The target was a MoaD/ThiS family protein from Gallionellaceae.

Target sequence: MNKFFRSLFGFSLESRHEIEIMYFGRVSDFLMMTSERVGISMEKYTLEQMLNRLRKRGDRWAYELDNSYVICLINGKNALLSDNLKAGDEVGIYSRESMFEM

Starting nanobody, numbered sequentially rather than by an antibody scheme: EVQLQASGGGLVQAGGSLRLSCAASRSIDDFINMGWYRQAPGKQRELVASITLIGDTRYPDSVKGRFAISRDNAENTVYLQMNSLKPEDTAVYYCNTRLFPPRSFWGQGTQVTVSS

This is the structural model for those sequences.
């Protein structure tokens, strides 16, 4: 088995520990993104830690994902910043305005 | 799959009140928004009330102050209280919900007729 083949398999196994993040309304428009998959740790990983990681991408991310402006859902349910995320979770990020949109 | 059952329509004199009910076939805890829409003959369907999962509400100017939407998660039901009804409010009223990930479901309509 060559190095390339082993690297590919290792990478594929790591990608199985992912969540999907979906952005709605103004959040999606301002970040220019509708959804993405991001890797998570096998250890405890909170919604707040996820948001902090996203905010470090730049000033627009830090501004748009401010805790006072966004509403986050985990698997369709309103979530607390202290809630843990696990592989396969779907996180929805809304503003209050975007929750009215069809 | 979600089924929505709208009821409470009928004939009422101008100035009167009606309360519409939208009963869901299951828990509504995860309904991102729920809305009431109406359509009169020859007109486009229009929103008349909306309520979000966190309790925010929205109304067009034509009904603001006269209509009130509410949700009762324990009864899996959304209500529309309609006061000071006018002949212009005559329409078929429909309820709707959106889930996460985005999926939309409509109920059957209920006729509201307001006479002078």
């Amino acid at each position: 088995m060559n190095k390339f083949f082993r690297s590919l398999f290792g990478f594929s196994l790591e990608s199985r520990h992912e969540i999907e993040i979906m952005y709605f309304g103004r959040v999606s428009d301002f970040l220019m993104m509708t959804s993405e998959r991001v890797g998570i740790s096998m250890e405890k990983y909170t919604l707040e830690q996820m948001l902090n990681r996203l905010r470090k991408r730049g000033d627009r991310w830090a501004y748009e994902l401010d805790n006072s402006y966004v509403i986050c859902l985990i698997n369709g349910k309103n979530a607390l910043l202290s809630d843990n995320l696990k592989a396969g979770d779907e996180v929805g990020i809304y503003s209050r305005e975007s929750m009215f949109e069809m | 799959e979600v089924q929505l059952q709208a009821s409470g329509g009928g004939l009422v004199q101008a100035g009167g009140s009606l309360r519409l009910s939208c009963a869901a076939s299951r828990s509504i805890d995860d309904f991102i928004n729920m809305g009431w829409y109406r359509q009169a003959p020859g007109k486009q369907r229009e929103l008349v009330a909306s309520i979000t999962l966190i309790g925010d509400t929205r109304y067009p100017d034509s009904v603001k102050g006269r209509f009130a939407i509410s949700r009762d998660n324990a009864e899996n039901t959304v209500y529309l209280q309609m006061n000071s009804l006018k002949p212009e409010d005559t329409a078929v009223y429909y309820c709707n919900t959106r889930l996460f990930p985005p999926r939309s479901f409509w109920g059957q309509g209920t006729q509201v007729t307001v006479s002078s």

All structures and binding outcomes here were computational predictions, and none was measured.

Round 1 tried D56Y in CDR2, where the binder's Asp56 formed a salt bridge with target Arg96 and lay against target Phe100. The variant was predicted to bind far worse than the starting nanobody, which remained the parent sequence. No reliable pose emerged. A neutral tyrosine cannot replace the charge pairing, which probably contributed.

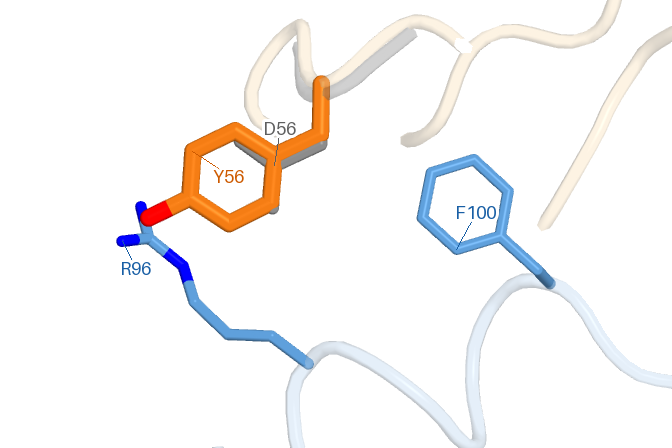
D56Y overlaid on the parent's pose, with the old side chain gray, the new one orange, and target Arg96 and Phe100 blue. Throughout, dashed lines are the polar contacts of just the one model drawn; the text goes by what most predictions agree on, which may be fewer bonds.

Round 2 made I32M in CDR1. The binder's Ile32 rested on a hydrophobic patch of target Leu73, Tyr94 and Met99. This change scored far below the parent sequence, and the complex could not be modelled with confidence. Methionine is also hydrophobic, so the patch may depend on isoleucine's compact, branched shape.

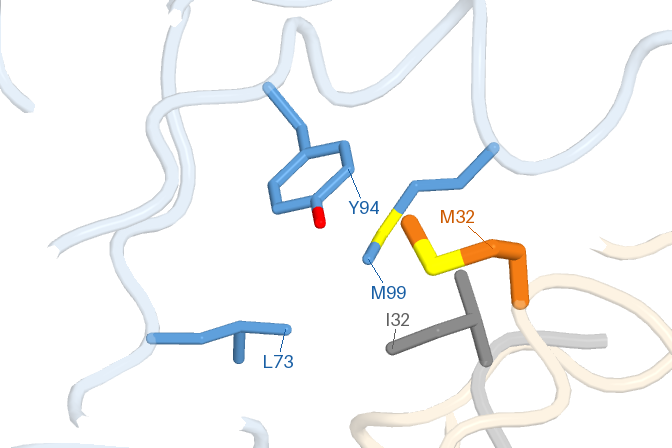
I32M beside target Leu73, Tyr94 and Met99.

Round 3 combined D29E in CDR1 with F100Y in CDR3. The binder's Asp29 had no consistent partner, while its Phe100 touched target Met22, Phe24, Asn75, Gly76, Glu90, Gly92 and Tyr94. The pair was expected to reduce affinity and was dropped. Glu29 gained a salt bridge to target Lys77, and binder Asn33 a hydrogen bond to the backbone of target Phe100. However, Tyr100 kept only target Met22 and Phe24, and binder Arg98 lost hold of target Glu101. The lost packing may have outweighed the new polar contacts.

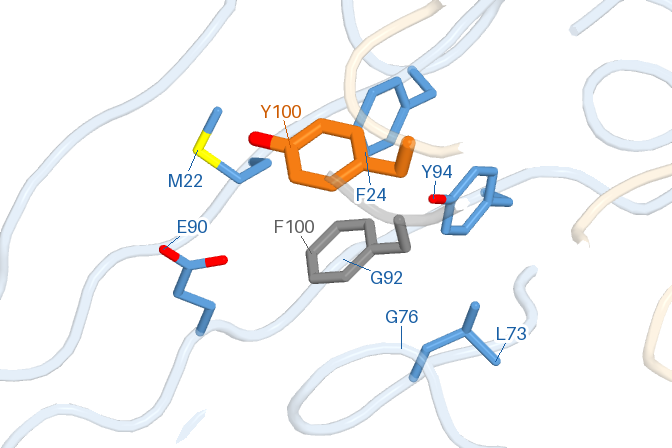
F100Y among target Met22, Phe24, Leu73, Gly76, Glu90, Gly92 and Tyr94.

Round 4 paired D30S and N33W in CDR1. The binder's Asp30 only grazed target Gly76 and Lys77, and its Asn33 hydrogen-bonded to the backbone of target Met99. The variant scored far below the parent sequence and had no dependable pose. Tryptophan may have been too bulky, though its effect could not be separated from the serine's.

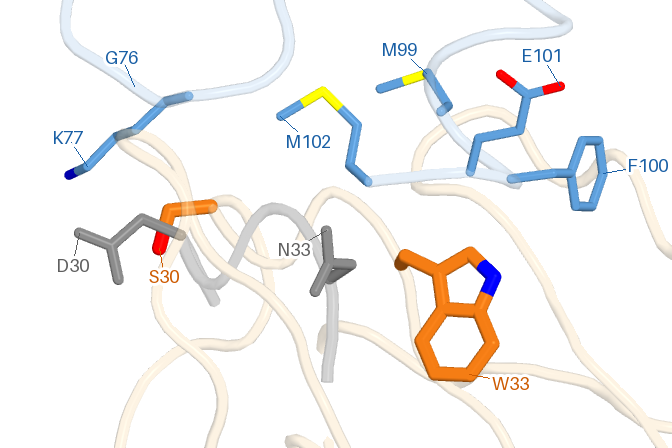
N33W and D30S with target Gly76, Lys77 and Met99 through Met102.

Round 5 put D30N and N33Y at the same positions, again replacing the lightly engaged aspartate and the backbone-bonding asparagine. This design was predicted to bind better and became the parent sequence. Asn30 settled against target Gly76, and Tyr33 against target Phe100. The binder's Phe100 also reached target Leu73, although its Arg98 lost contact with target Glu101. Aromatic packing by Tyr33 plausibly helped, but neither change was tested alone.

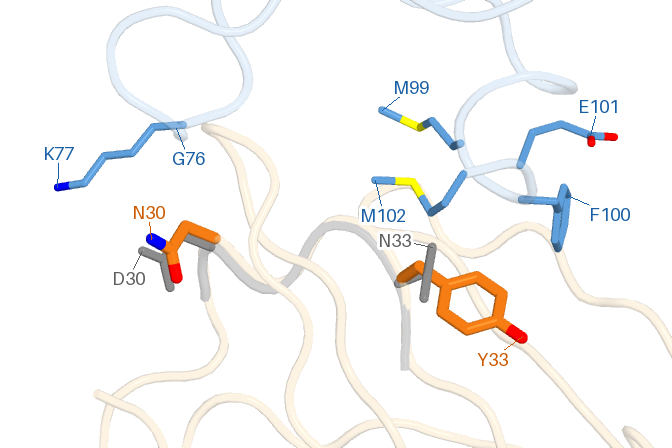
N33Y and D30N with target Gly76, Lys77 and Met99 through Met102.

Round 6 introduced L53D in CDR2 and F100H in CDR3. The binder's Leu53 touched target Met99, and its Phe100 covered a broad patch including target Met22, Phe24, Leu73 and Tyr94. The changes were expected to reduce affinity sharply and were discarded. No convincing pose was found. Both put polar groups against hydrophobic surface, so either could have been responsible.

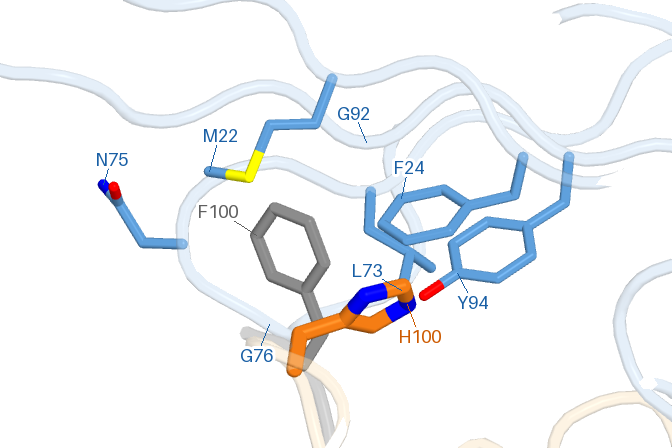
F100H overlaid on the parent's pose, near target Met22, Phe24, Leu73 and Tyr94.

Round 7 tested P102R in CDR3, where the binder's Pro102 leaned on target Phe24. It scored above the parent sequence and was carried forward. Arg102 kept that contact and added a hydrogen bond to the backbone of target Tyr23, while binder Arg98 regained its bond to the backbone of target Glu101. Arginine's long chain probably preserved the packing while supplying hydrogen-bond donors that proline lacks.

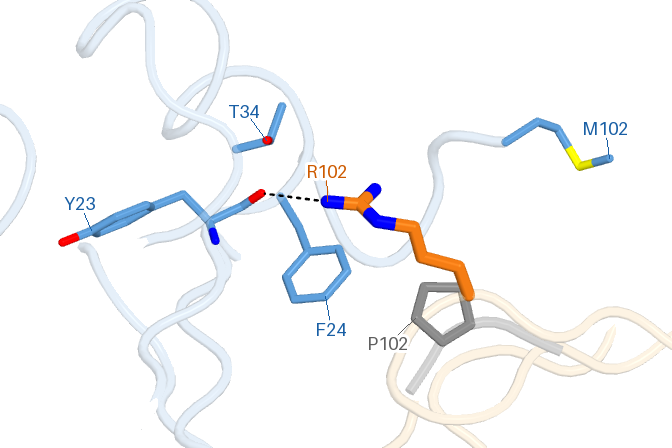
P102R with target Tyr23, Phe24, Thr34 and Met102.

Round 8 joined N30Y in CDR1 to T57R in CDR2. The binder's Asn30 lay against target Gly76, and its Thr57 merely brushed target Phe100. Together they were expected to enhance affinity, and both entered the parent sequence. Tyr30 spanned target Gly76 and Lys77, and binder Leu53 picked up target Asn78. Arg57 remained marginal, so the wider reach of Tyr30 was the likelier explanation, though it was not isolated.

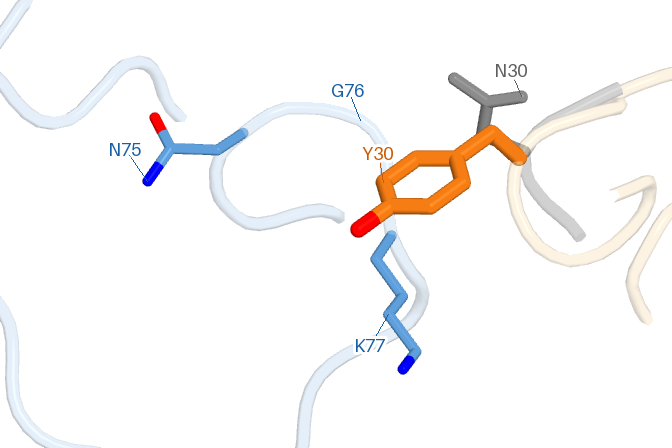
N30Y beside target Asn75, Gly76 and Lys77.

Round 9 made T52R in CDR2, where the binder's Thr52 sat against target Met99 and Phe100. The variant was predicted to bind far worse and was set aside. It could not be placed reliably on the target. A long, charged arginine probably did not fit the space that threonine occupied.

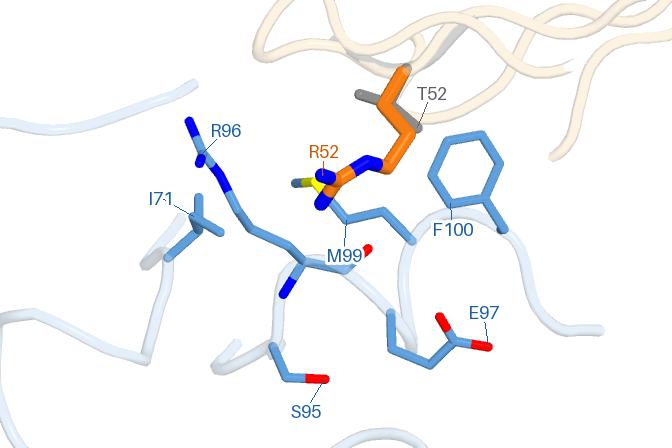
T52R overlaid on the parent's pose, near target Ile71, Arg96, Glu97, Met99 and Phe100.

Round 10 tried F100Y alone. The binder's Phe100 then contacted target Met22, Phe24, Leu73, Gly76, Glu90, Val91, Gly92 and Tyr94. The change scored below the parent sequence and was not kept. Tyr100 retained most of the packing and hydrogen-bonded to target Glu90, but lost target Val91. The new bond may not have repaid the cost of burying a hydroxyl in a largely nonpolar site.

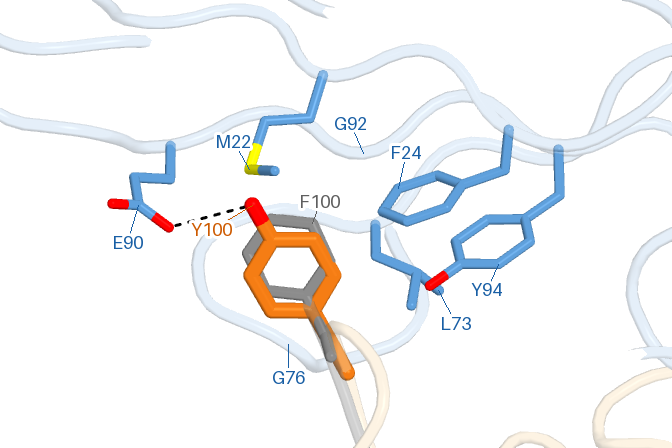
F100Y with target Met22, Phe24, Leu73, Gly76, Glu90, Gly92 and Tyr94.

Round 11 combined I32Y and Y33V in CDR1. The binder's Ile32 touched target Leu73, Tyr94 and Met99, and its Tyr33 met target Phe100. The pair was expected to reduce affinity greatly, leaving the parent sequence in place. Tyr32 kept the same partners, but Val33 only skimmed target Met99. Binder Ile54 also lost target Met99, and binder Phe100 lost target Val91. Removing one ring and crowding in another next door may have loosened the wider interface.

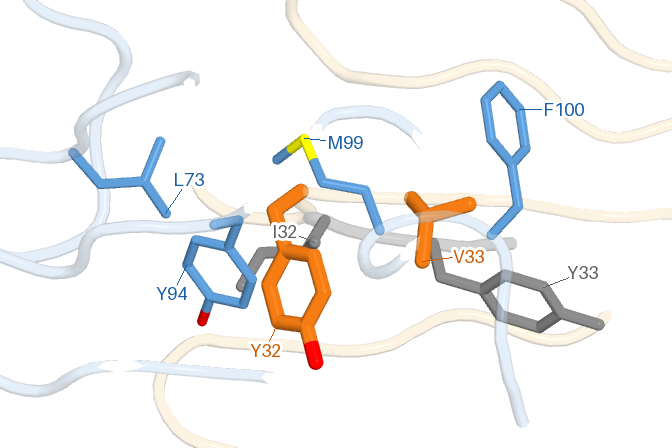
I32Y and Y33V with target Leu73, Tyr94, Met99 and Phe100.

Round 12 made R58D in CDR2 and R98V in CDR3. The binder's Arg58 formed a salt bridge with target Glu97 and touched target Phe100. Its Arg98 by then bonded to the backbone of target Phe100 and lay against target Met102. The variant scored far below the parent sequence, with no trustworthy pose. Asp58 would be expected to repel target Glu97, and valine's side chain cannot hydrogen-bond, so both were plausible causes.

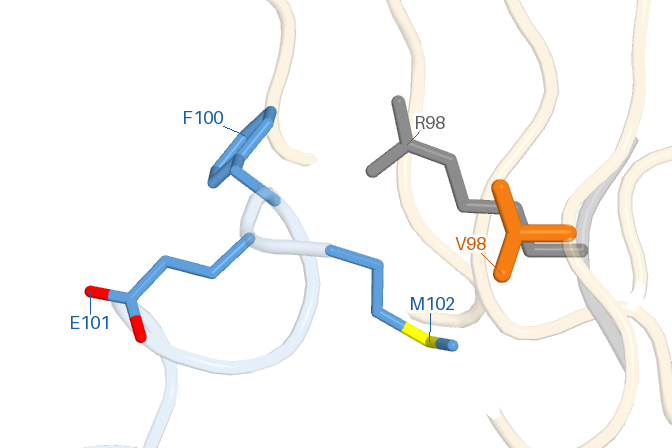
R98V overlaid on the parent's pose, near target Phe100, Glu101 and Met102.

Round 13 tested D56I, replacing the binder aspartate that paired with target Arg96 and touched target Phe100. It was predicted to bind far worse than the parent sequence and yielded no credible complex. Isoleucine and tyrosine had now fared alike, suggesting that hydrophobic bulk could not substitute for the negative charge.

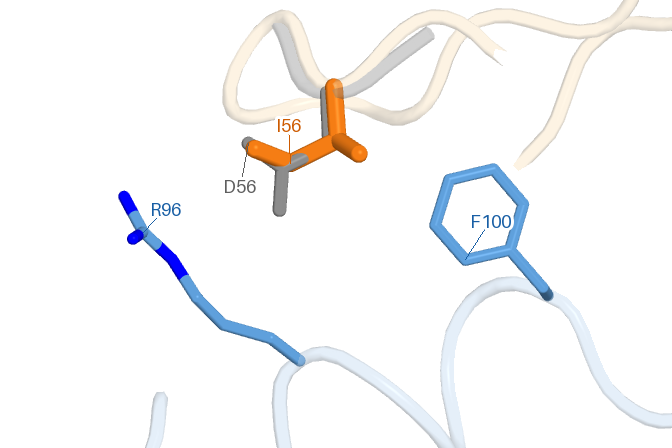
D56I overlaid on the parent's pose, near target Arg96 and Phe100.

Round 14 placed L53Y and R58Y in CDR2. The binder's Leu53 contacted target Asn78 and Met99, while its Arg58 paired with target Glu97 alongside target Phe100. This design scored far below the parent sequence, and its pose was uncertain. Crowding at position 53, loss of the salt bridge, or both could have accounted for this.

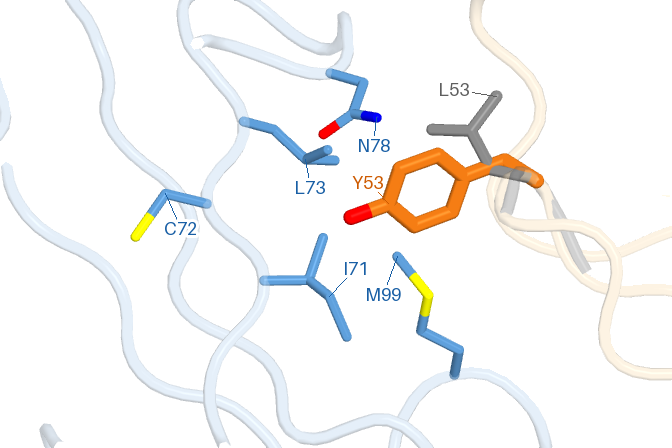
L53Y overlaid on the parent's pose, near target Ile71, Cys72, Leu73, Asn78 and Met99.

Round 15 tried L53D alone, at the binder leucine lying against target Asn78 and Met99. The change was expected to reduce affinity severely and was dropped. No reliable pose emerged. Stripping water from a carboxylate beside methionine was probably costly, and this change could have been enough to explain round 6.

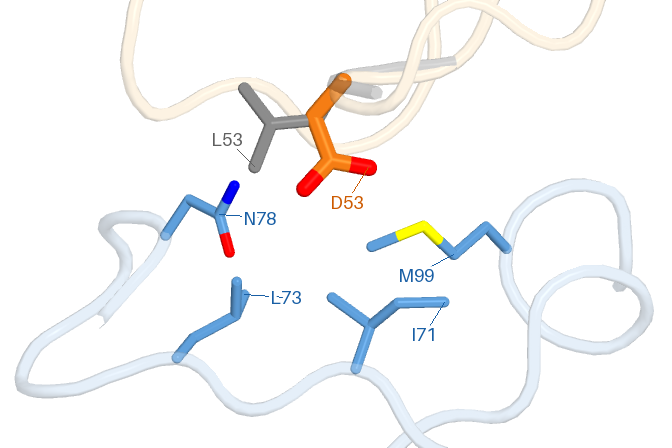
L53D overlaid on the parent's pose, near target Ile71, Leu73, Asn78 and Met99.

Round 16 made P101Y in CDR3, where the binder's Pro101 had only glancing contact with target Met22, Phe24, Tyr94 and Met102. The variant was predicted to bind far worse and was not kept. Tyr101 packed against target Met22 and hydrogen-bonded to target Glu90, but the neighbouring binder Phe100 lost target Phe24 and Val91. Proline's rigidity may have held the loop in the shape that seated that ring.

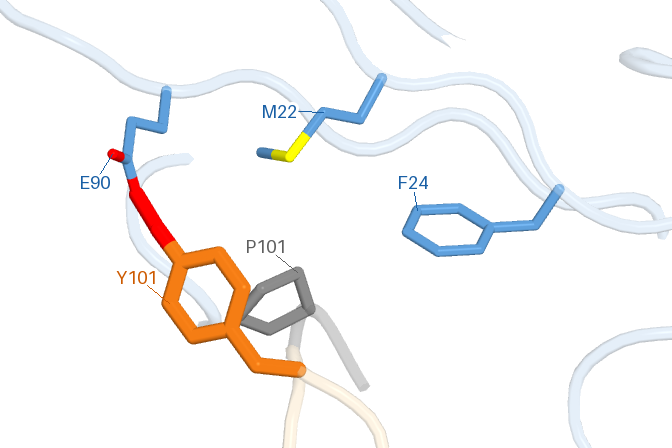
P101Y beside target Met22, Phe24 and Glu90.

The best design came from round 8. It carried D30Y, N33Y, T57R and P102R relative to the start, had a confidently modelled interface, and was predicted to bind far better than the starting nanobody.

Final sequence: EVQLQASGGGLVQAGGSLRLSCAASRSIDYFIYMGWYRQAPGKQRELVASITLIGDRRYPDSVKGRFAISRDNAENTVYLQMNSLKPEDTAVYYCNTRLFPRRSFWGQGTQVTVSS

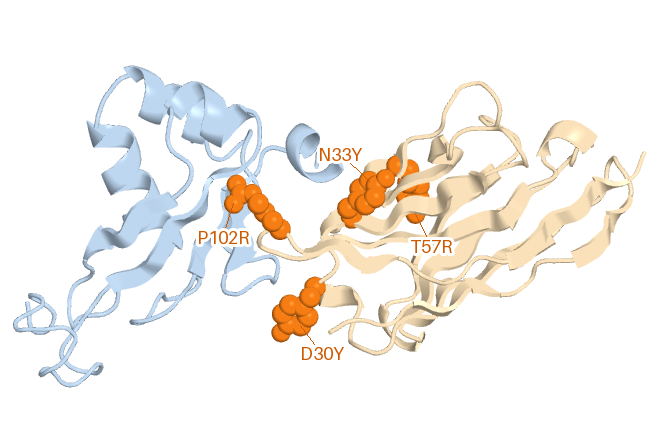
The final complex, with the target pale blue, the binder pale orange and side chains differing from the start as orange spheres.

Overall, the predictions favored closely fitted hydrophobic side chains flanked by complementary charges. On the binder, that meant Phe100 on the patch around target Met22, Phe24 and Tyr94, with aliphatic Ile32, Leu53 and Ile54 around target Met99. Target Phe100 was best met by a small Thr52 and an aromatic Tyr33. The preferred designs kept acidic Asp56 opposite target Arg96, basic Arg58 opposite target Glu97, and Arg98 beside target Met102. At the edges, they accommodated larger residues, with Tyr30 against target Gly76 and Lys77 and Arg102 against target Phe24, although the latter's bond to target Tyr23 did not persist.

The predictions argued against removing the salt bridges, putting arginine at binder position 52 or aspartate at 53, reshaping Ile32, adding a hydroxyl to the binder's Phe100, or replacing Pro101 with a bulky ring. New polar contacts did not rescue variants that disturbed the packing of the binder's Phe100.